# Reading an antibody interface on an acyltransferase

A glutamate sits on a helix of the target, offering a negative charge and two oxygens that can accept hydrogen bonds. The target is a 1-acyl-sn-glycerol-3-phosphate acyltransferase from candidate phyla bacteria, and the binder is an antibody Fv. Every structure and outcome here is computed, and none comes from an assay.

Target sequence: MLYAILKVPAVAFMRLWLGLRVTGLEHVPATGPALIVSNHQSILDPPLIGGATPRQIFFLAKAELFRIPLFGRLIRALHARPVRREGSDPSALKTAARLLEEGKALLVFPEGTRSIDGRLGEAKPGIGMLAVVSGAPVIPAYISGTLESLPKGAIRPRRSQVSVRFGPALHFKALTGERRKERYRDAANEMMRAITQLKEQNDRQHR

Starting design: VH: QVQLQESGPGLVKPSETLSLTCTVSGFSVNNGYWHWVRQAPGKGLEWLGVILGGGYTDYNTPFTSRLTISVDTSKNQFSLKLSSVTAADTAVYYCARGGFSNPDHWGQGTLVTVSS VL: EIVLTQSPDFQSVTPKEKVTITCRASQSDDFSLHWYQQKPDQSPKLLIKHASTLESGIPSRFSGSGSGTDFTLTINSLEAEDAATYYCQQHLMGYTTFGQGTKLEIK

Structure prediction before any mutation:
Amino acid sequence: MLYAILKVPAVAFMRLWLGLRVTGLEHVPATGPALIVSNHQSILDPPLIGGATPRQIFFLAKAELFRIPLFGRLIRALHARPVRREGSDPSALKTAARLLEEGKALLVFPEGTRSIDGRLGEAKPGIGMLAVVSGAPVIPAYISGTLESLPKGAIRPRRSQVSVRFGPALHFKALTGERRKERYRDAANEMMRAITQLKEQNDRQHR
Amino acid sequence: QVQLQESGPGLVKPSETLSLTCTVSGFSVNNGYWHWVRQAPGKGLEWLGVILGGGYTDYNTPFTSRLTISVDTSKNQFSLKLSSVTAADTAVYYCARGGFSNPDHWGQGTLVTVSS
Amino acid sequence: EIVLTQSPDFQSVTPKEKVTITCRASQSDDFSLHWYQQKPDQSPKLLIKHASTLESGIPSRFSGSGSGTDFTLTINSLEAEDAATYYCQQHLMGYTTFGQGTKLEIK
Repeated sequence: MLYAILKVPAVAFMRLWLGLRVTGLEHVPATGPALIVSNHQSILDPPLIGGATPRQIFFLAKAELFRIPLFGRLIRALHARPVRREGSDPSALKTAARLLEEGKALLVFPEGTRSIDGRLGEAKPGIGMLAVVSGAPVIPAYISGTLESLPKGAIRPRRSQVSVRFGPALHFKALTGERRKERYRDAANEMMRAITQLKEQNDRQHR
Repeated sequence: QVQLQESGPGLVKPSETLSLTCTVSGFSVNNGYWHWVRQAPGKGLEWLGVILGGGYTDYNTPFTSRLTISVDTSKNQFSLKLSSVTAADTAVYYCARGGFSNPDHWGQGTLVTVSS
Repeated sequence: EIVLTQSPDFQSVTPKEKVTITCRASQSDDFSLHWYQQKPDQSPKLLIKHASTLESGIPSRFSGSGSGTDFTLTINSLEAEDAATYYCQQHLMGYTTFGQGTKLEIK
């Protein structure tokens, strides 16, 4: 209820102030578990992904934010879930697995942290495992413009033109046998390659 | 409160196709992981496969050539088809809801006997 | 092939005793190992998920532990209602396997 109510004004703000453009929305499944994997440039990234799609999107946030009275309750109602450490922390993976088991759409950042300069980093180890074990479709996404709007450390968003591009679903069927860890690494690398391809498409269209 | 009920013929002839349907109440088949597990008389549990509401399936390796799991969202049901059955396929068949690997809500089970 | 080997296959136990059932997995993954209880003529019931997480509604006398390839299910003070067959279960690499089962009976 609260998520849907707050989404309307948030989307209006994103379109009017941030110039939000969305492409590839047809790739986001309407129902069932889904793992959305995106680059991360700004604290605006989770609300932008949530505003870009009709689905309610869950995401993980630092546990410290949930200790703030009222604010912690608010972000939980907006589908944030607490983790102690970002990236491949075991508690973060258990939380992510539970959300996918419940049929939720979960946003994760394979890099684990916001980019300072907008370049794509390396994927954290656990995201490939989650994708392979869960069998959920993996939807790559590329966000641009949020670094210019609200870079790491800034407190007020600037006007910018932001975009979200979704790509075709990736499916990582597990293999039997002894190559489990290689499979997880290969899955994580494939996700980063898909995000990179979306970045390249985005850069050609916005020159 | 999720409720699951298996239905289908209790007797199937060898070489034919075993077909079962699981009717789900109290939860949408679009949300979650839907499992089939069987248990031969006097034997342990054997996982057959899982389907997600979006149609993704994962089958236990010995069954990949014979097994089809499908979902019917309009009836809130998911189903099992196992082709070319033999007496070894005689078992109690359970449908279940759960996580991607851990069925936690089980149906009552239905005995399917493969016999001439 | 993924193999789960439980020990013991059968145990007759006295009420109020501590009971330990072990499960050895052919591959290491405490994330996907689960424990089930099945009473005669009933469907299996999930007890423990992800090696150590107690499922809602399960009495606190049940606990799970272990990592790598060795996992245990512990019943701290056995009750008469705990007489059942117990299964460990692992899902990894597109393959799911149950252990052969451990039958507990009450003396």

Binder residues are labelled HC (heavy chain) or LC (light chain). Unlabelled residues, such as that glutamate, E101, belong to the target. Numbering runs sequentially along each chain. Each variant is built on and compared with the best design so far, called the reference.

## The HC loops and LC CDR3

Q: Is the interaction likely to be reinforced by L to F at HC position 52 with N to Y at HC position 102?

A: No, it is predicted to be undermined. Both mutations introduce aromatic rings, but neither the start nor this variant can be placed reliably on the target, so contacts offer no explanation.

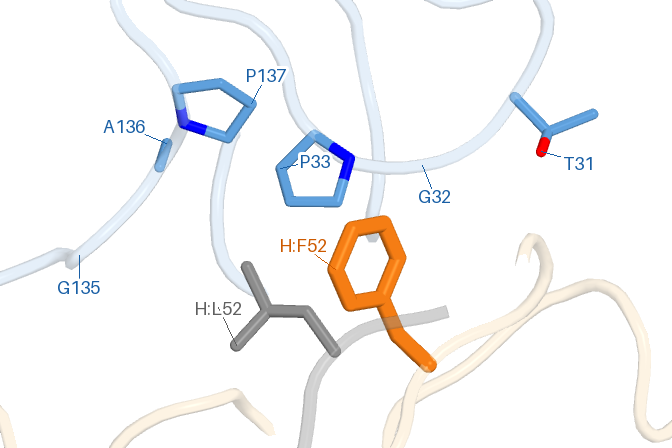
L to F at HC position 52 near target P33, G135 and P137, with the old side chain gray, the new one orange and target residues blue. These views use one predicted model apiece and draw its polar contacts as dashes; a bond that most other predictions lack is treated as absent in the text.

Q: What is the expected effect of Y to S at HC position 56 with G to T at LC position 94?

A: The pair is expected to enhance binding, and this variant becomes the reference. A defined pose appears. LC T94 hydrogen-bonds to the backbone of target V133 through both its backbone and its hydroxyl, which glycine lacks. HC S56 only grazes G135, P137 and H171. The added bonds or the reduced bulk could each contribute.

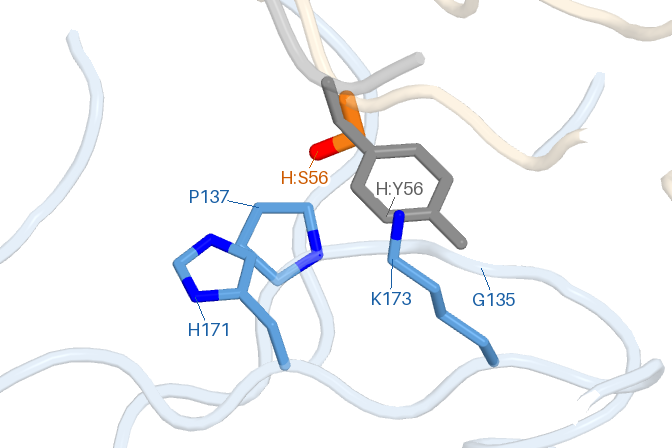
Y to S at HC position 56, beside target G135, P137, H171 and K173.

## Around the target's glutamate

Q: Is T to Q at HC position 57 with F to D at HC position 100 likely to strengthen binding?

A: No, predicted binding is far weaker. In the reference, the HC T57 backbone bonds to target K173, while HC F100 rests against K94 and A97 and bonds through its backbone to E101. The variant has no dependable pose. Replacing a ring with a negative charge beside E101 is a plausible cause, though the mutations are not separated.

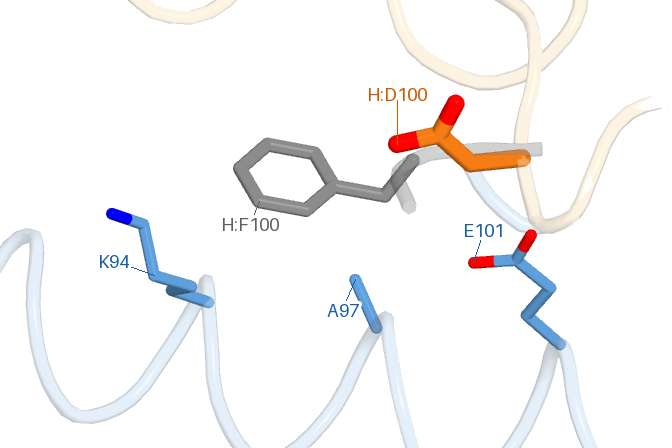
F to D at HC position 100, overlaid on the reference pose with target K94, A97 and E101.

Q: With G to N at HC position 99, would the binder lose grip?

A: Yes, its modelled grip loosens. HC G99 lightly touches target E101, and with asparagine the placement becomes uncertain. The loop may need glycine's small size or backbone freedom here.

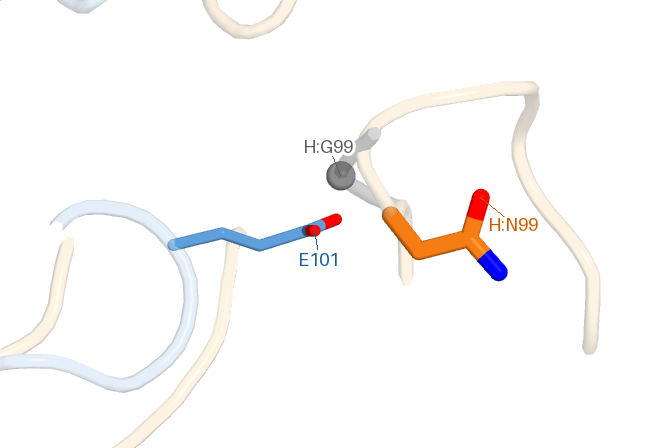
G to N at HC position 99, next to target E101.

Q: Would Y to F at HC position 33 with D to W at HC position 58 make a stronger or weaker candidate?

A: Much weaker, the prediction suggests. HC Y33 lies against target E101 and S134 and bonds to the S134 backbone, while HC D58 bonds to the A174 backbone. Phenylalanine lacks the hydroxyl, and tryptophan puts a large ring at a small polar contact. Either could explain why no clear pose remains.

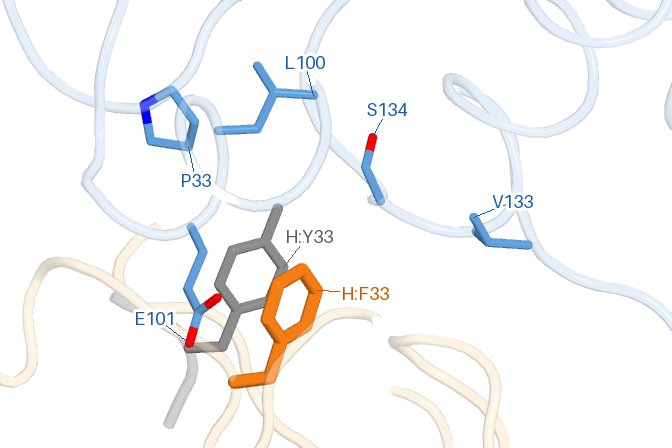
Y to F at HC position 33, among target P33, E101 and S134.

Q: Would N to L at HC position 102 with D to G at LC position 30 tighten or loosen the grip?

A: Loosen it greatly, by prediction. The reference has a bond from the HC N102 backbone to target E101, and LC D30 leans on M129. The variant finds no settled placement. Leucine may suit the charged surroundings poorly, and glycine leaves no side chain to meet M129.

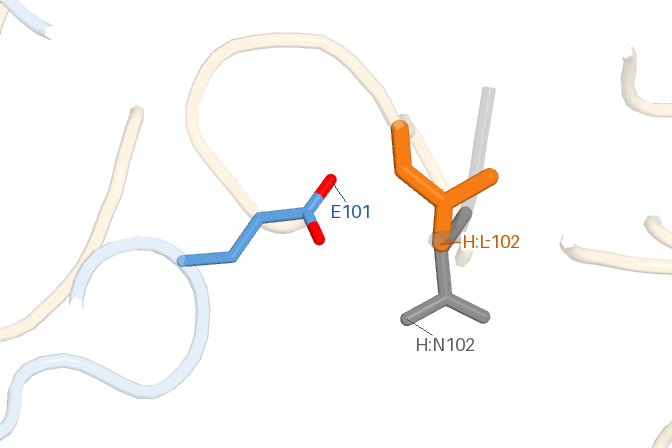
N to L at HC position 102, beside target E101.

Q: Is the interaction likely to be reinforced by N to Y at HC position 102 alone?

A: No, it is predicted to be severely undermined, and the pose becomes unreliable. Although the reference bonds to target E101 through the backbone here, the side chain evidently matters. A compact polar residue may fit best, since every variant with tyrosine or leucine here fares worse.

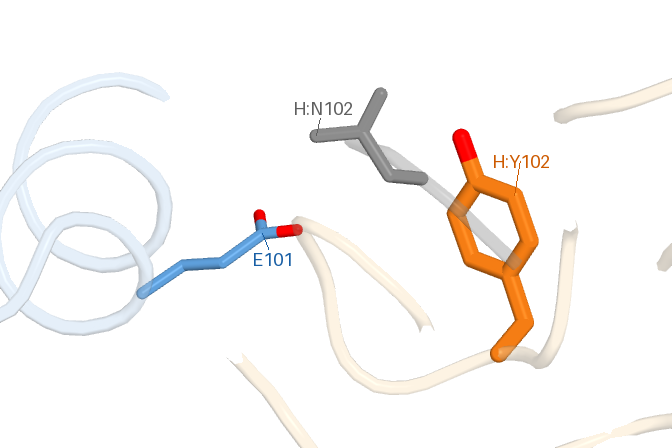
N to Y at HC position 102, overlaid on the reference pose with target E101.

## The target's K173 loop and HC CDR1

Q: What is the expected effect of D to N at HC position 58 with Y to V at LC position 95?

A: Binding is expected to improve, and both mutations carry forward. HC D58's bond to the target A174 backbone gives way to a faint contact between HC N58 and K173. LC Y95 packs against L175 and R180 and bonds to R180, whereas LC V95 has no lasting contact.

The pose also shifts. HC F100 gains packing against E101, V133 and S134 but leaves K94, while HC W47 leaves L175 and LC M93 leaves A97. Removing a charge, a bulky ring or both may let the binder sit better despite the local losses.

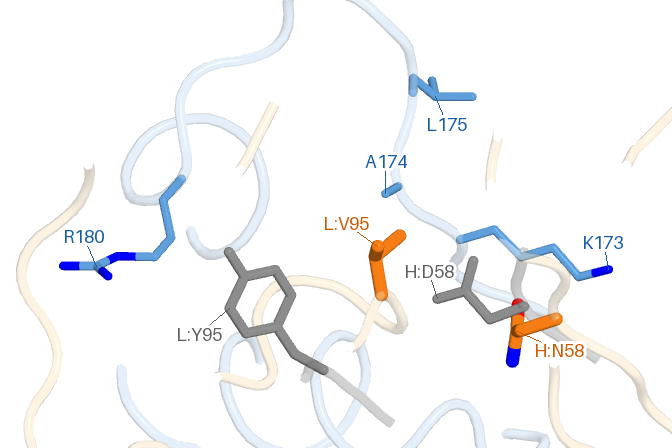
D to N at HC position 58 and Y to V at LC position 95, with target K173, A174, L175 and R180.

Q: Is Y to H at HC position 33 with N to Q at HC position 58 likely to strengthen binding?

A: No, computed binding weakens sharply, leaving no trustworthy pose. HC Y33 covers target P33, E101 and S134, and the shorter histidine probably cannot reproduce its bond to the S134 backbone. Glutamine lengthens a side chain that only brushes K173, and may add to the cost.

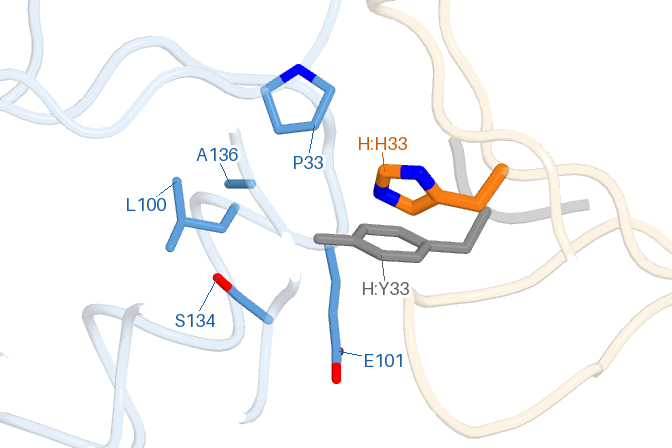
Y to H at HC position 33, near target P33, E101 and S134.

Q: With G to P at HC position 32 and S to G at HC position 56, would the binder lose grip?

A: Yes, its predicted grip loosens greatly. HC G32 just reaches target E101 and HC S56 just reaches H171, so contacts hardly explain the loss of a defined pose. Proline's rigid backbone might displace the neighbouring HC Y33.

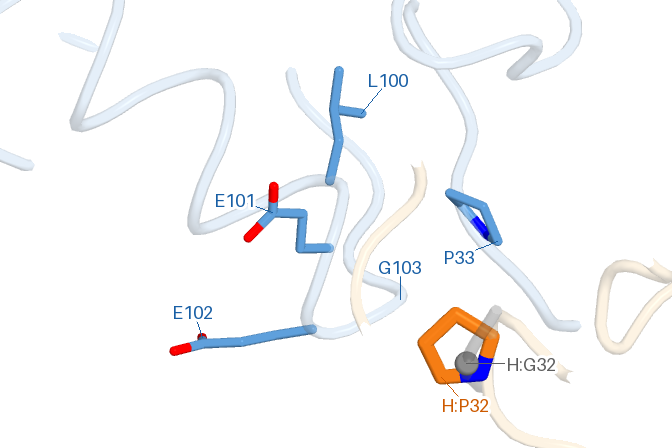
G to P at HC position 32, near target P33, E101, E102 and G103.

## HC CDR3 and its neighbours

Q: Would F to K at HC position 100 make a stronger or weaker candidate?

A: Far weaker, according to the prediction. HC F100 nestles against target A97, E101, V133 and S134, and the lysine variant cannot be placed with confidence. Lysine might seem a good partner for E101, but variants with either charge here fare badly, suggesting a need for broad nonpolar surface.

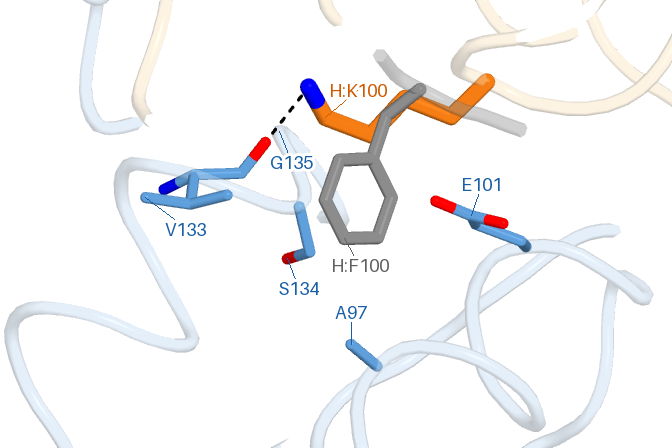
F to K at HC position 100, among target A97, E101, V133 and S134.

Q: Would T to I at HC position 57 tighten or loosen the grip?

A: Loosen it, as modelled. HC T57 bonds through its backbone to target K173, whereas HC I57 keeps no consistent contact. Both side chains are branched, so threonine's hydroxyl or smaller size may help position that backbone.

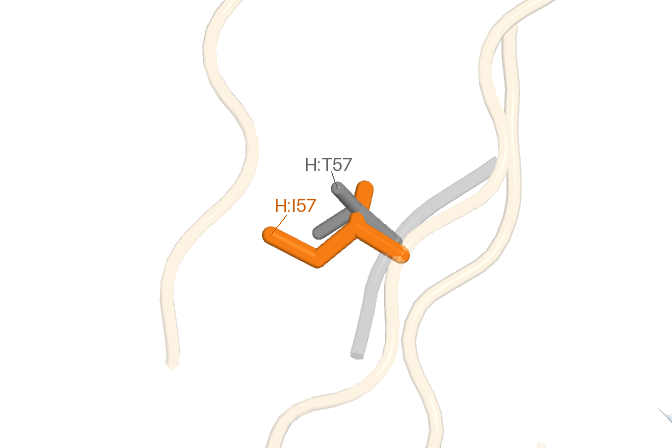
T to I at HC position 57, with no target residue close enough to draw.

Q: Is the interaction likely to be reinforced by R to N at HC position 97 with G to R at HC position 99?

A: No, it is predicted to be badly undermined, with no clear pose. In the reference, HC R97 has no persistent target contact and HC G99 skims E101. Arginine may crowd HC position 99, as asparagine seems to, and removing HC R97 may disturb the loop's base.

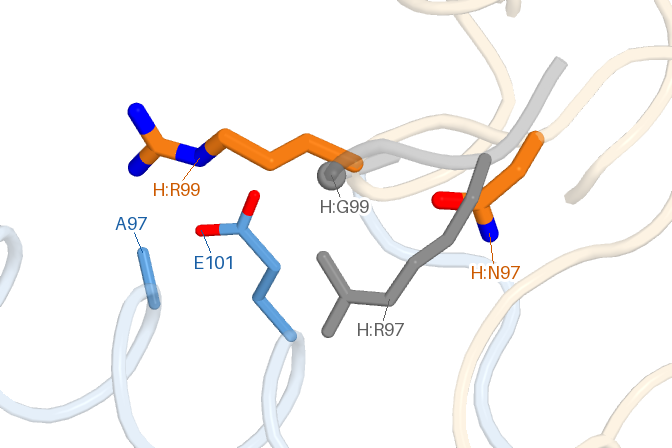
G to R at HC position 99 and R to N at HC position 97, with target A97 and E101.

Q: What is the expected effect of G to L at HC position 98?

A: It is expected to enhance binding greatly, giving a new reference. HC G98 makes no steady contact and HC L98 only grazes target E101, but the pose moves. HC F27 now meets E102, and HC N31 bonds to the target G32 backbone and packs against G103. HC F100 gives up its packing on E101, V133 and S134. Leucine probably acts indirectly, perhaps by bracing the loops.

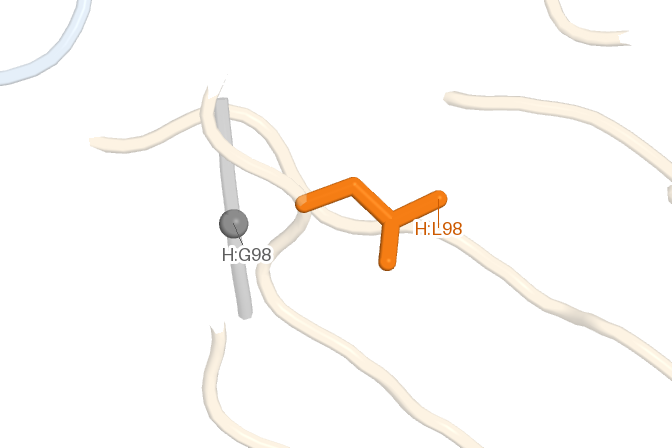
G to L at HC position 98, with no target residue within drawing distance.

Q: Is F to W at HC position 27 with M to I at LC position 93 likely to strengthen binding?

A: No, the predicted effect is about neutral, so the reference stays. HC W27 keeps the contact with target E102. LC I93 retains A97, V133 and S134 but misses L100. Elsewhere, LC L92 gains M129 and HC S101 loses A97. Similar chemistry seems to preserve most of the packing.

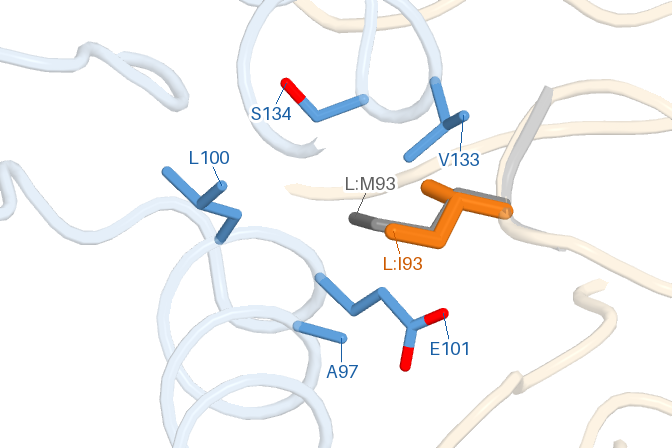
M to I at LC position 93, among target A97, L100, V133 and S134.

## The whole interface

The best design is the variant that adds HC L98 to HC S56, HC N58, LC T94 and LC V95. It is predicted to bind far better than the start, with a confidently modelled interface.

Final design: VH: QVQLQESGPGLVKPSETLSLTCTVSGFSVNNGYWHWVRQAPGKGLEWLGVILGGGSTNYNTPFTSRLTISVDTSKNQFSLKLSSVTAADTAVYYCARLGFSNPDHWGQGTLVTVSS VL: EIVLTQSPDFQSVTPKEKVTITCRASQSDDFSLHWYQQKPDQSPKLLIKHASTLESGIPSRFSGSGSGTDFTLTINSLEAEDAATYYCQQHLMTVTTFGQGTKLEIK

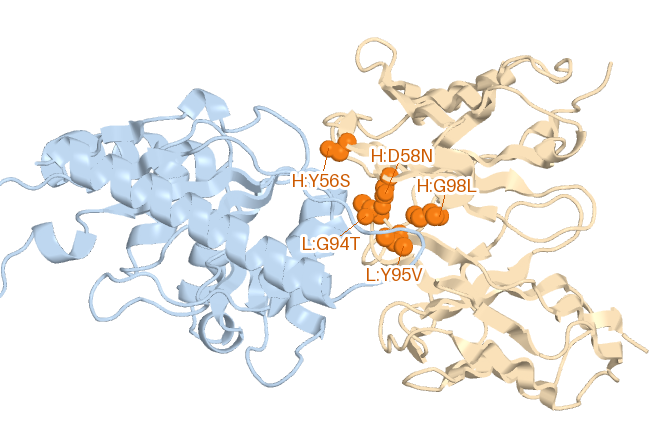
The final complex, with the target pale blue, the binder pale orange and side chains that differ from the start as orange spheres.

The predictions favor surrounding target E101 with hydrogen bonds from the backbones of HC F100, S101 and N102 and from the HC N102 side chain. Nearby, they favor leucine at HC 98, glycine at HC 99, a nonpolar ring at HC 100 against target L93, K94 and A97, and a compact amide at HC 102.

They also favor polar groups that reach exposed target backbone: HC Y33 to S134, LC T94 to V133, HC N31 to G32 and, in the final pose, HC N58 to A174. HC T57 holds K173 through its backbone, while HC 27 and LC 93 tolerate similar aromatic and aliphatic replacements when made together.

The clearest things to avoid are charge at HC 100, larger side chains at HC 99 or 102, and isoleucine at HC 57. Proline at HC 32 and loss of the HC Y33 hydroxyl also look unfavorable, though that evidence comes only from paired mutations.